# Pairing a minibinder with a strand of a Burkholderiales thioesterase

A histidine sits on an exposed β-strand of this target, a thioesterase from Burkholderiales, where its backbone and its ring both offer hydrogen bonds to a partner. An 82-residue minibinder lays a strand of its own alongside it. All structures and binding effects described here come from computational prediction, and none from laboratory measurement.

The target sequence, possibly one domain of a larger protein, is: MPKIIKDCWNSVHAFDCQYGAHIYDGNIASIYVNNWLAVAEELAPLFLKHNDRGFVGHCLLVFSGVRLFELEISQYTEENNKIIWTDPIIVAHQNSAVTEGIQSFVAGGSLHGFKSSVSISVEARAFELHILAANETAAGS

The starting binder is: MRTIEEVIELIKKIVERFEEKSEEEVSSKNKSKGRPLGVFIVPENGELILKIYDAFGKLVKEKKLKELSNWSEEEIEDFLAI

Folding the sequences together gives this model.
Amino acid sequence: MPKIIKDCWNSVHAFDCQYGAHIYDGNIASIYVNNWLAVAEELAPLFLKHNDRGFVGHCLLVFSGVRLFELEISQYTEENNKIIWTDPIIVAHQNSAVTEGIQSFVAGGSLHGFKSSVSISVEARAFELHILAANETAAGS
Amino acid sequence: MRTIEEVIELIKKIVERFEEKSEEEVSSKNKSKGRPLGVFIVPENGELILKIYDAFGKLVKEKKLKELSNWSEEEIEDFLAI
Repeated sequence: MPKIIKDCWNSVHAFDCQYGAHIYDGNIASIYVNNWLAVAEELAPLFLKHNDRGFVGHCLLVFSGVRLFELEISQYTEENNKIIWTDPIIVAHQNSAVTEGIQSFVAGGSLHGFKSSVSISVEARAFELHILAANETAAGS
Repeated sequence: MRTIEEVIELIKKIVERFEEKSEEEVSSKNKSKGRPLGVFIVPENGELILKIYDAFGKLVKEKKLKELSNWSEEEIEDFLAI
């Protein structure tokens, strides 16, 4: 049972996470966070699992009223201790009909399981954090 | 037969299950049937189109969403797997 935390972007630091699949249905966009998400002290107890550095994951970044959802993805290979990057690929959706109450969200990191860099840009009305394996003892906060 | 809303909700749940499985698996086999990295349901010409992107940002599958309304969960899952 997911725990949903509304309007908490200022308590979520998604600058260097491992991401999974993203879904966009024309209004709501979500992206899976596998690991390496930093969260504020008030949110950390809500997560069942923490890695050895205190980071969290197994959650969704969920945006509603989406005007723009854009990922810029680059992959790399390692050859003789050199890193060789591909040209970036952009996956983007826009809905110009959404014009009111827009906020800007920026996140980044890599795709889980891939040698990659991903930049995420979102323009949307609202953000929610969905904790997929919540700590039930901390429920209610 | 499912409504469009039920199909969308089922797709979301299947993708979440793919992500749960990837946490447990070492990348060991059958990479062509891996998980999608992007699943988009977008309006085009008055219809909803399901679009599936791989880890390289490449569109690898697309289908009119209404065509999935009479599919079994297994058929939808097989389509979502890349």

The histidine is target H22. The binder's first strand pairs with target H22, Y24 and G26, its first helix lies over target G20, A21, I23, Y32 and H58, and its loops reach target Q75, H112 and F114. Each step introduces mutations into the template, the best binder so far, and is compared with it. Target residues are always identified as such, and all others belong to the binder.

## The paired strand and its neighbors

Step 1 combines K12V and V42L. On the helix, K12 rests against target I23 and forms a salt bridge with target D25, while V42, on the strand, touches target Y24 and H93. Predicted affinity is essentially unchanged, and the template stays. Both replacements keep the packing, but the salt bridge disappears, which suggests that it is dispensable, at least alongside L42.

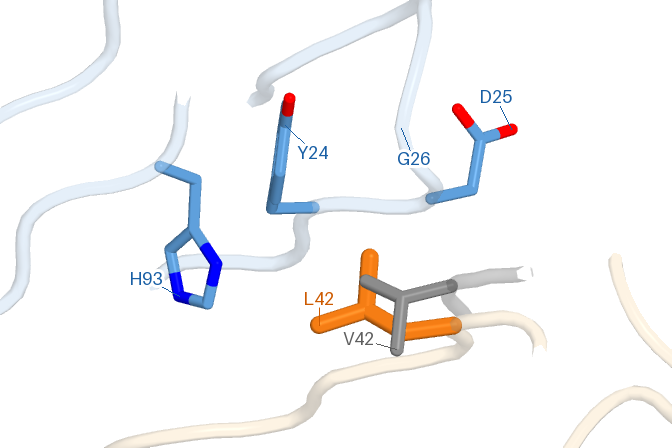
V42L near target Y24, D25, G26 and H93, with the old side chain in gray, the new one in orange and target residues in blue. Dashes in these pictures mark polar contacts in a single prediction; a bond that most other predictions lack is treated as absent in the text.

Step 2 makes V39E, at a valine whose backbone bonds to target H22 and Y24. The result is a predicted loss. E39 keeps the bond to target H22 but not to Y24, L37 loses its hydrogen bonds to target H22, and V15 leaves target I23. Glutamate is charged and favors strands less than valine does, so it probably loosens the pairing well beyond its own position.

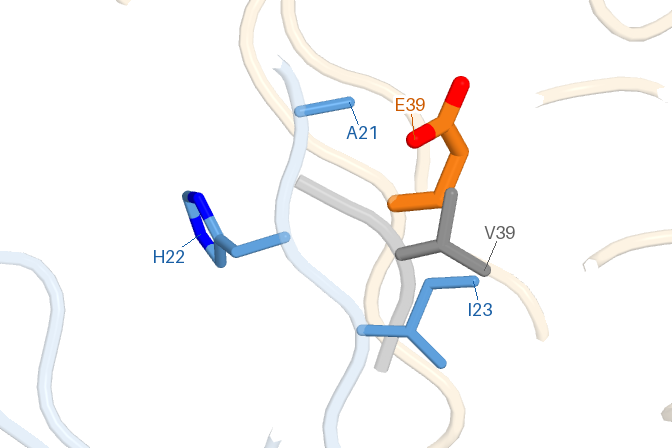
V39E beside target A21, H22 and I23.

Step 3 brings together E23Y, V42H and G57M. The helix residue E23 hydrogen-bonds to target Y32 and H58, V42 lies against target Y24 and H93, and G57, in a loop, only grazes target I89 and V91. Predicted binding is much weaker. No reliable bound arrangement emerges, and although all three side chains grow, the blame cannot be assigned to any one.

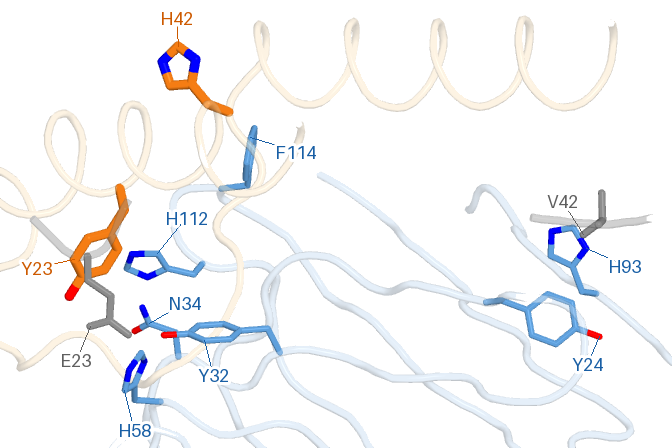
E23Y and V42H overlaid on the template's pose, among target Y24, Y32, H58 and H93.

In step 4 the only mutation is I41L. The isoleucine pairs through its backbone with target Y24 and G26 and leans on target D25. Predicted affinity falls sharply, and the binder's placement becomes uncertain. Leucine has the same size but lacks the branch at the β-carbon, so shape and strand preference may matter more here than hydrophobicity alone.

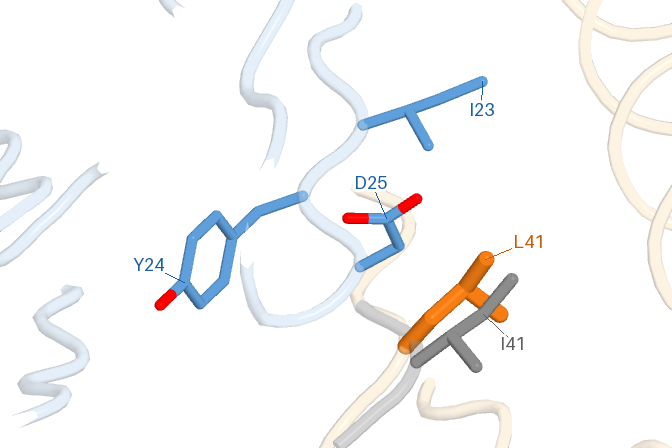
I41L next to target I23, Y24 and D25.

## The helix face and the adjoining strand

Step 5 tests E19L. This helix glutamate lies across target G20, A21 and Y32 and hydrogen-bonds to the backbone of target A21. The mutation is expected to hurt, and it leaves no dependable model of the complex. Leucine cannot accept a hydrogen bond, so it probably leaves that backbone group without a partner.

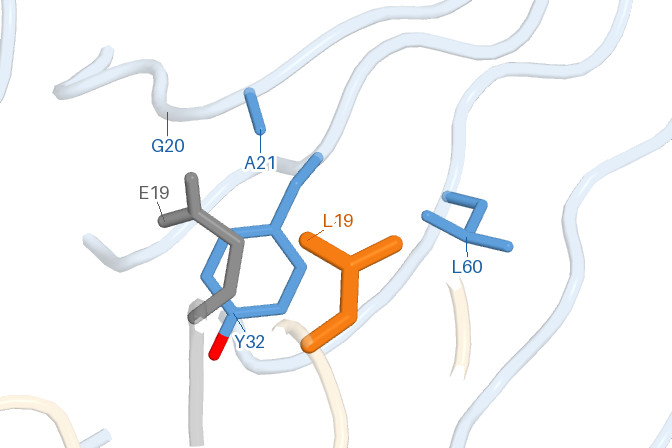
E19L with target G20, A21, Y32 and L60.

Step 6 joins E19S, G38N and V39L. E19 holds the backbone of target A21, G38 brushes target H22, and V39 pairs with target H22 and Y24. This variant is expected to be a far weaker binder. Its position is unresolved. Serine may be too short to replace glutamate, and the strand mutations may disturb the pairing, but these effects cannot be separated.

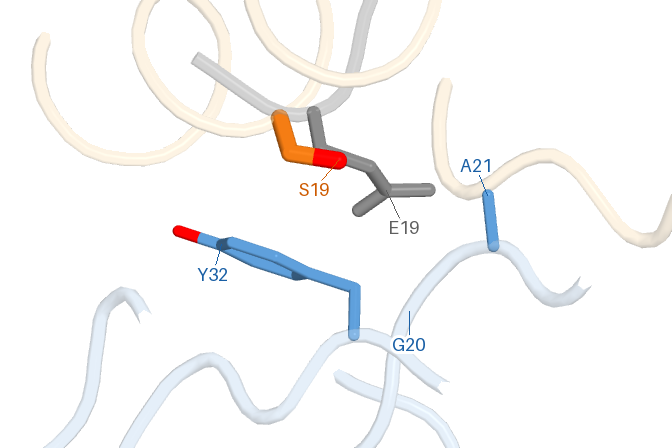
E19S near target G20, A21 and Y32.

Step 7 makes V42S, replacing the valine that touches target Y24 and H93. Predicted binding holds about level, so the template is retained. The serine gives up the packing and hydrogen-bonds to target H93 instead. Together with step 1, this suggests a tolerant position where polar and nonpolar contacts serve about equally.

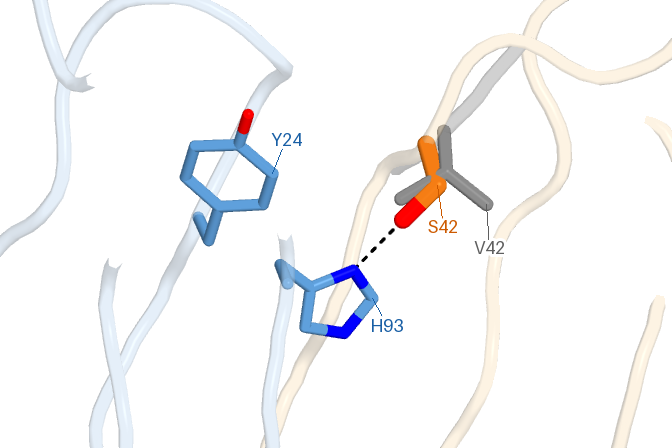
V42S beside target Y24 and H93.

Step 8 combines E19I, E23N and I41D. The glutamates bond to target A21, Y32 and H58, and I41 pairs with target Y24 and G26. A large predicted loss follows, with no trustworthy binding geometry. Positions 19 and 41 have each proved sensitive alone, so the result says little about N23.

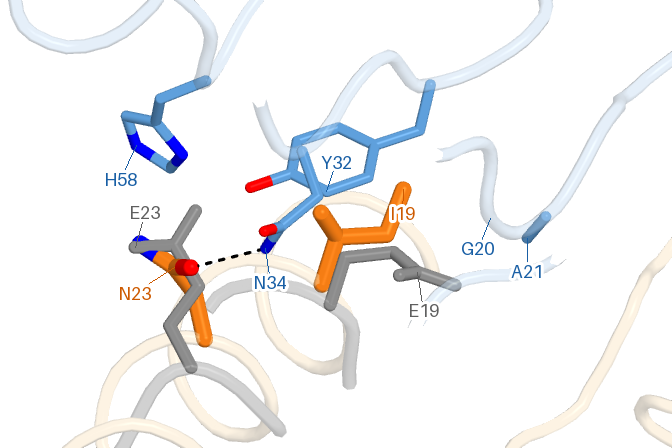
E19I and E23N among target G20, A21, Y32, N34 and H58.

Step 9 pairs K12E with E23P, changing the lysine that contacts target I23 and D25 and the glutamate that bonds to target Y32 and H58. Predicted affinity drops steeply. The binder has no well-defined position, leaving only chemical inference: E12 could repel target D25, and proline could distort the helix while removing its hydrogen bonds to the target.

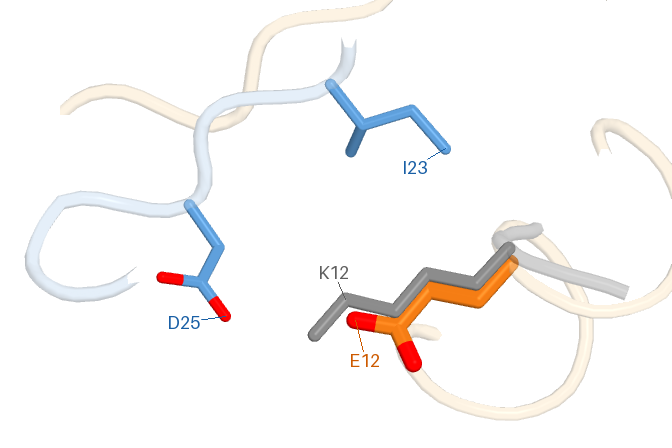
K12E superimposed on the template's pose, near target I23 and D25.

## The loop beside target I89

Step 10 makes G57A, at the loop glycine that skims target I89 and V91. Predicted binding is far weaker, and no convincing complex forms. The contacts do not explain so large an effect from a methyl group. The loop may need a backbone conformation that alanine disfavors.

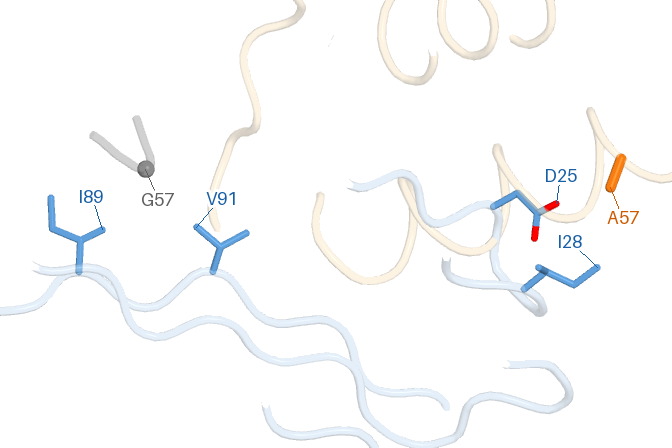
G57A placed on the template's pose, with target D25, I28, I89 and V91.

Step 11 changes the same lightly touching glycine by G57N. This gives a large predicted gain, and the variant becomes the template. N57 packs against target I89, and V39 now meets target I23, although V42 slips off target Y24. Asparagine adopts glycine-like turn conformations more readily than alanine or methionine, so it may preserve the loop's shape while adding a side chain that reaches the target.

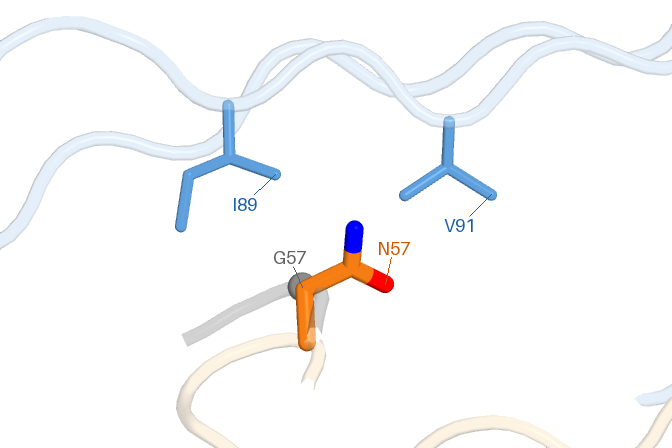
G57N against target I89 and V91.

## The helix and loops around the strand pair

Step 12 introduces E23D, V39A and A55V. In the current template, E23 bonds to target N34 and H58, and V39 pairs with target H22 and Y24 while touching I23. The loop residue A55 bonds through its backbone to target Q75 and touches target F114. The combination is expected to hurt greatly, and the docking is unreliable. Shorter side chains at 23 and 39, or crowding at 55, could each contribute.

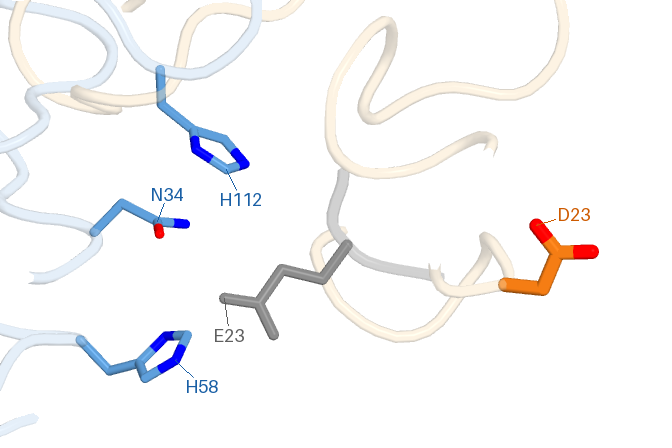
E23D overlaid on the template's pose, beside target N34, H58 and H112.

Step 13 makes K12W, R35K and A55S. K12 contacts target I23 and D25, the loop residue R35 bonds to the backbone of target H112, and A55 meets target Q75 and F114. Predicted affinity falls a long way. Without a settled complex the cause stays open, though tryptophan is much bulkier than lysine, and lysine cannot reproduce arginine's hydrogen-bonding geometry.

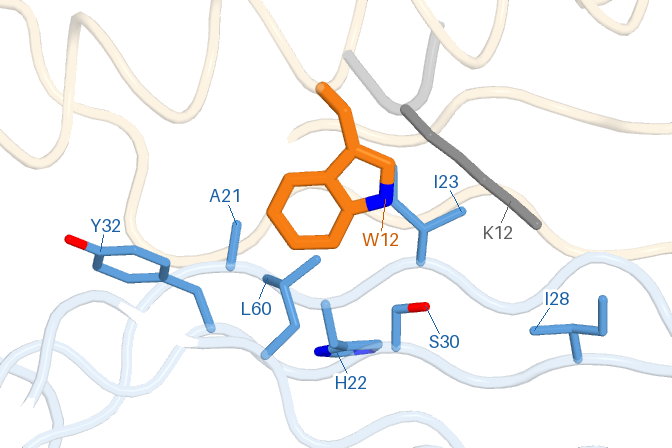
K12W among target A21, H22, I23, Y32 and L60.

Step 14 couples E20K with K31R. The helix residue E20 now rests on target L132, while K31, in a loop, has no lasting contact with the target. The variant is expected to be a weaker binder. K20 lies against target H58 instead, and R31 finds no steady partner. These contacts give no clear reason for the predicted loss.

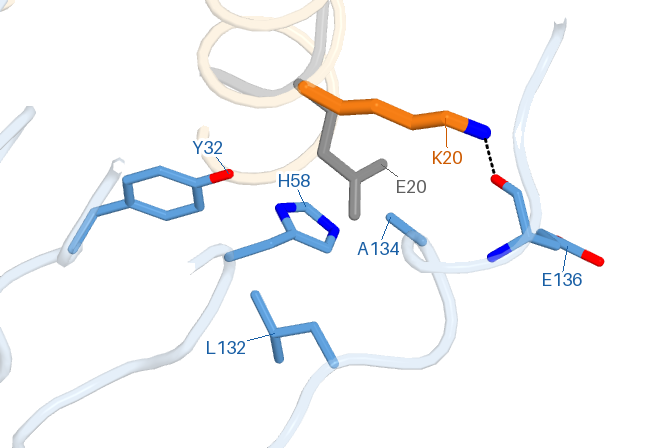
E20K with target Y32, H58, L132, A134 and E136.

Step 15 combines E16D, R35N and F56L. E16, on the helix, touches target L60, R35 bonds to the backbone of target H112, and the loop residue F56 rests on target Q75. There is a large predicted loss, and the binder cannot be placed with confidence. Asparagine may fall short of target H112, but neither this step nor step 13 isolates the arginine.

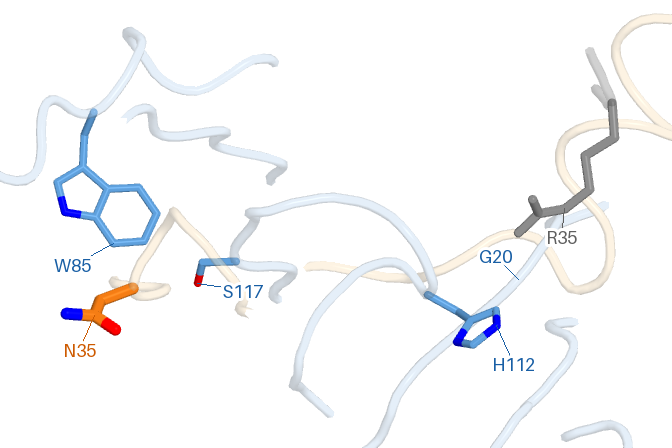
R35N superimposed on the template's pose, with target G20, W85, H112 and S117.

Step 16 makes E20K, S32L and F40S. E20 touches target L132, the loop residue S32 has no regular partner, and F40, on the strand, covers target H22, Y24, V91 and H93. Predicted affinity rises, and all three mutations enter the template. K20 packs on target H58 and bonds to the backbone of target A134, L32 reaches target G113, and S40 only skims target Y24 and H93. Elsewhere, L37 gains target F114 and V42 regains target Y24, while E23 loses its bond to target N34. Removing the ring may let the binder settle differently, but the credit cannot be divided, especially as E20K also featured in the predicted loss of step 14.

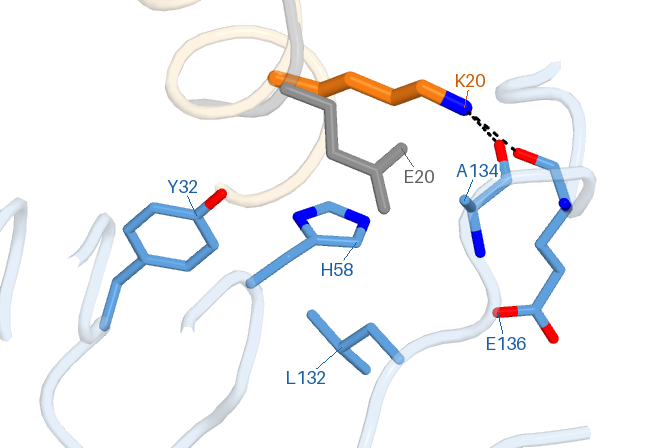
E20K near target Y32, H58, L132, A134 and E136.

Step 17 pairs L48K with F56L. L48, on the second strand, makes no persistent contact with the target, and F56 lies on target Q75. Predicted binding is stronger, and both mutations are kept. L56 still touches target Q75, and K48 has no steady contact. E23 gains hydrogen bonds to target Y32 and H58 and L37 gains target L111, while V39 and I41 lose their packing on target I23 and D25, respectively. The benefit may be indirect, and neither mutation is tested alone. L56 is evidently tolerated here, despite its presence in step 15.

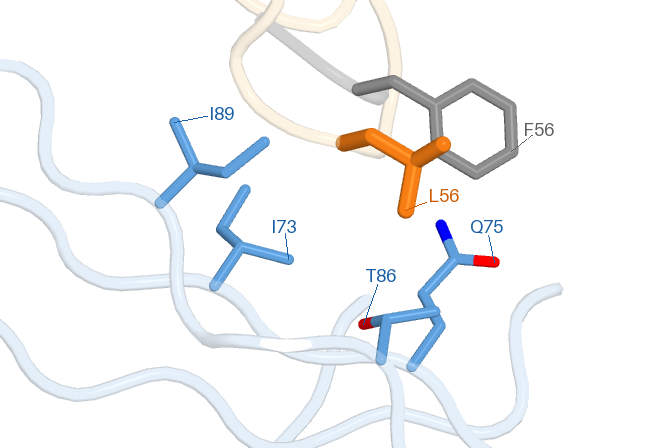
F56L beside target I73, Q75, T86 and I89.

## The assembled interface

The best design overall carries E20K, S32L, F40S, L48K, F56L and G57N. It is expected to be a far stronger binder than the start, and its interface is modelled with confidence.

Its sequence is: MRTIEEVIELIKKIVERFEKKSEEEVSSKNKLKGRPLGVSIVPENGEKILKIYDALNKLVKEKKLKELSNWSEEEIEDFLAI

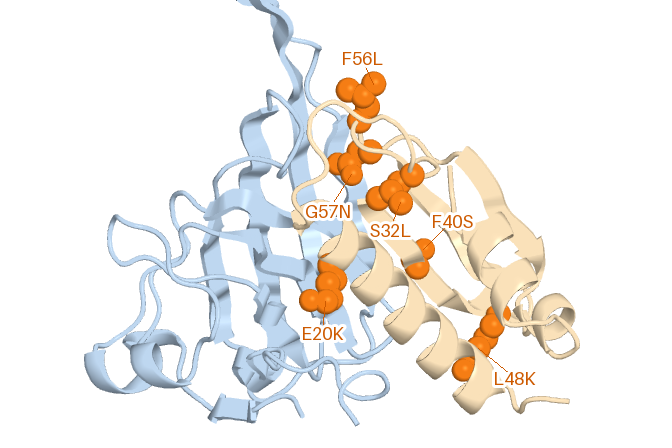
The whole final complex, with the target in pale blue, the binder in pale orange and side chains that differ from the start as orange spheres.

The predictions favor a binder that pairs a strand with target H22 and Y24 through L37, V39 and I41. They prefer β-branched hydrophobic side chains at 39 and 41, with L37 covering target G20, L111 and F114. Position 42 accepts valine, leucine or serine, and position 40 need not be aromatic.

On the helix, the predictions favor a glutamate at 19 that reaches the backbone of target A21. The final model also has E23 bonding to target Y32, H58 and K49, and K20 forming a salt bridge with target E136, though neither residue's contribution is isolated. R35 and A55 maintain hydrogen bonds to target H112 and Q75 and are prudent to keep.

The clearest predicted gain comes from asparagine at 57, which in the final model bonds to the backbones of target L71 and I89 and packs against target I73, I89 and V91. The predictions argue against alanine there, glutamate at 39, and leucine at 19 or 41. Above all, they favor side chains that suit the binder's local backbone shape and supply partners for the target's exposed backbone.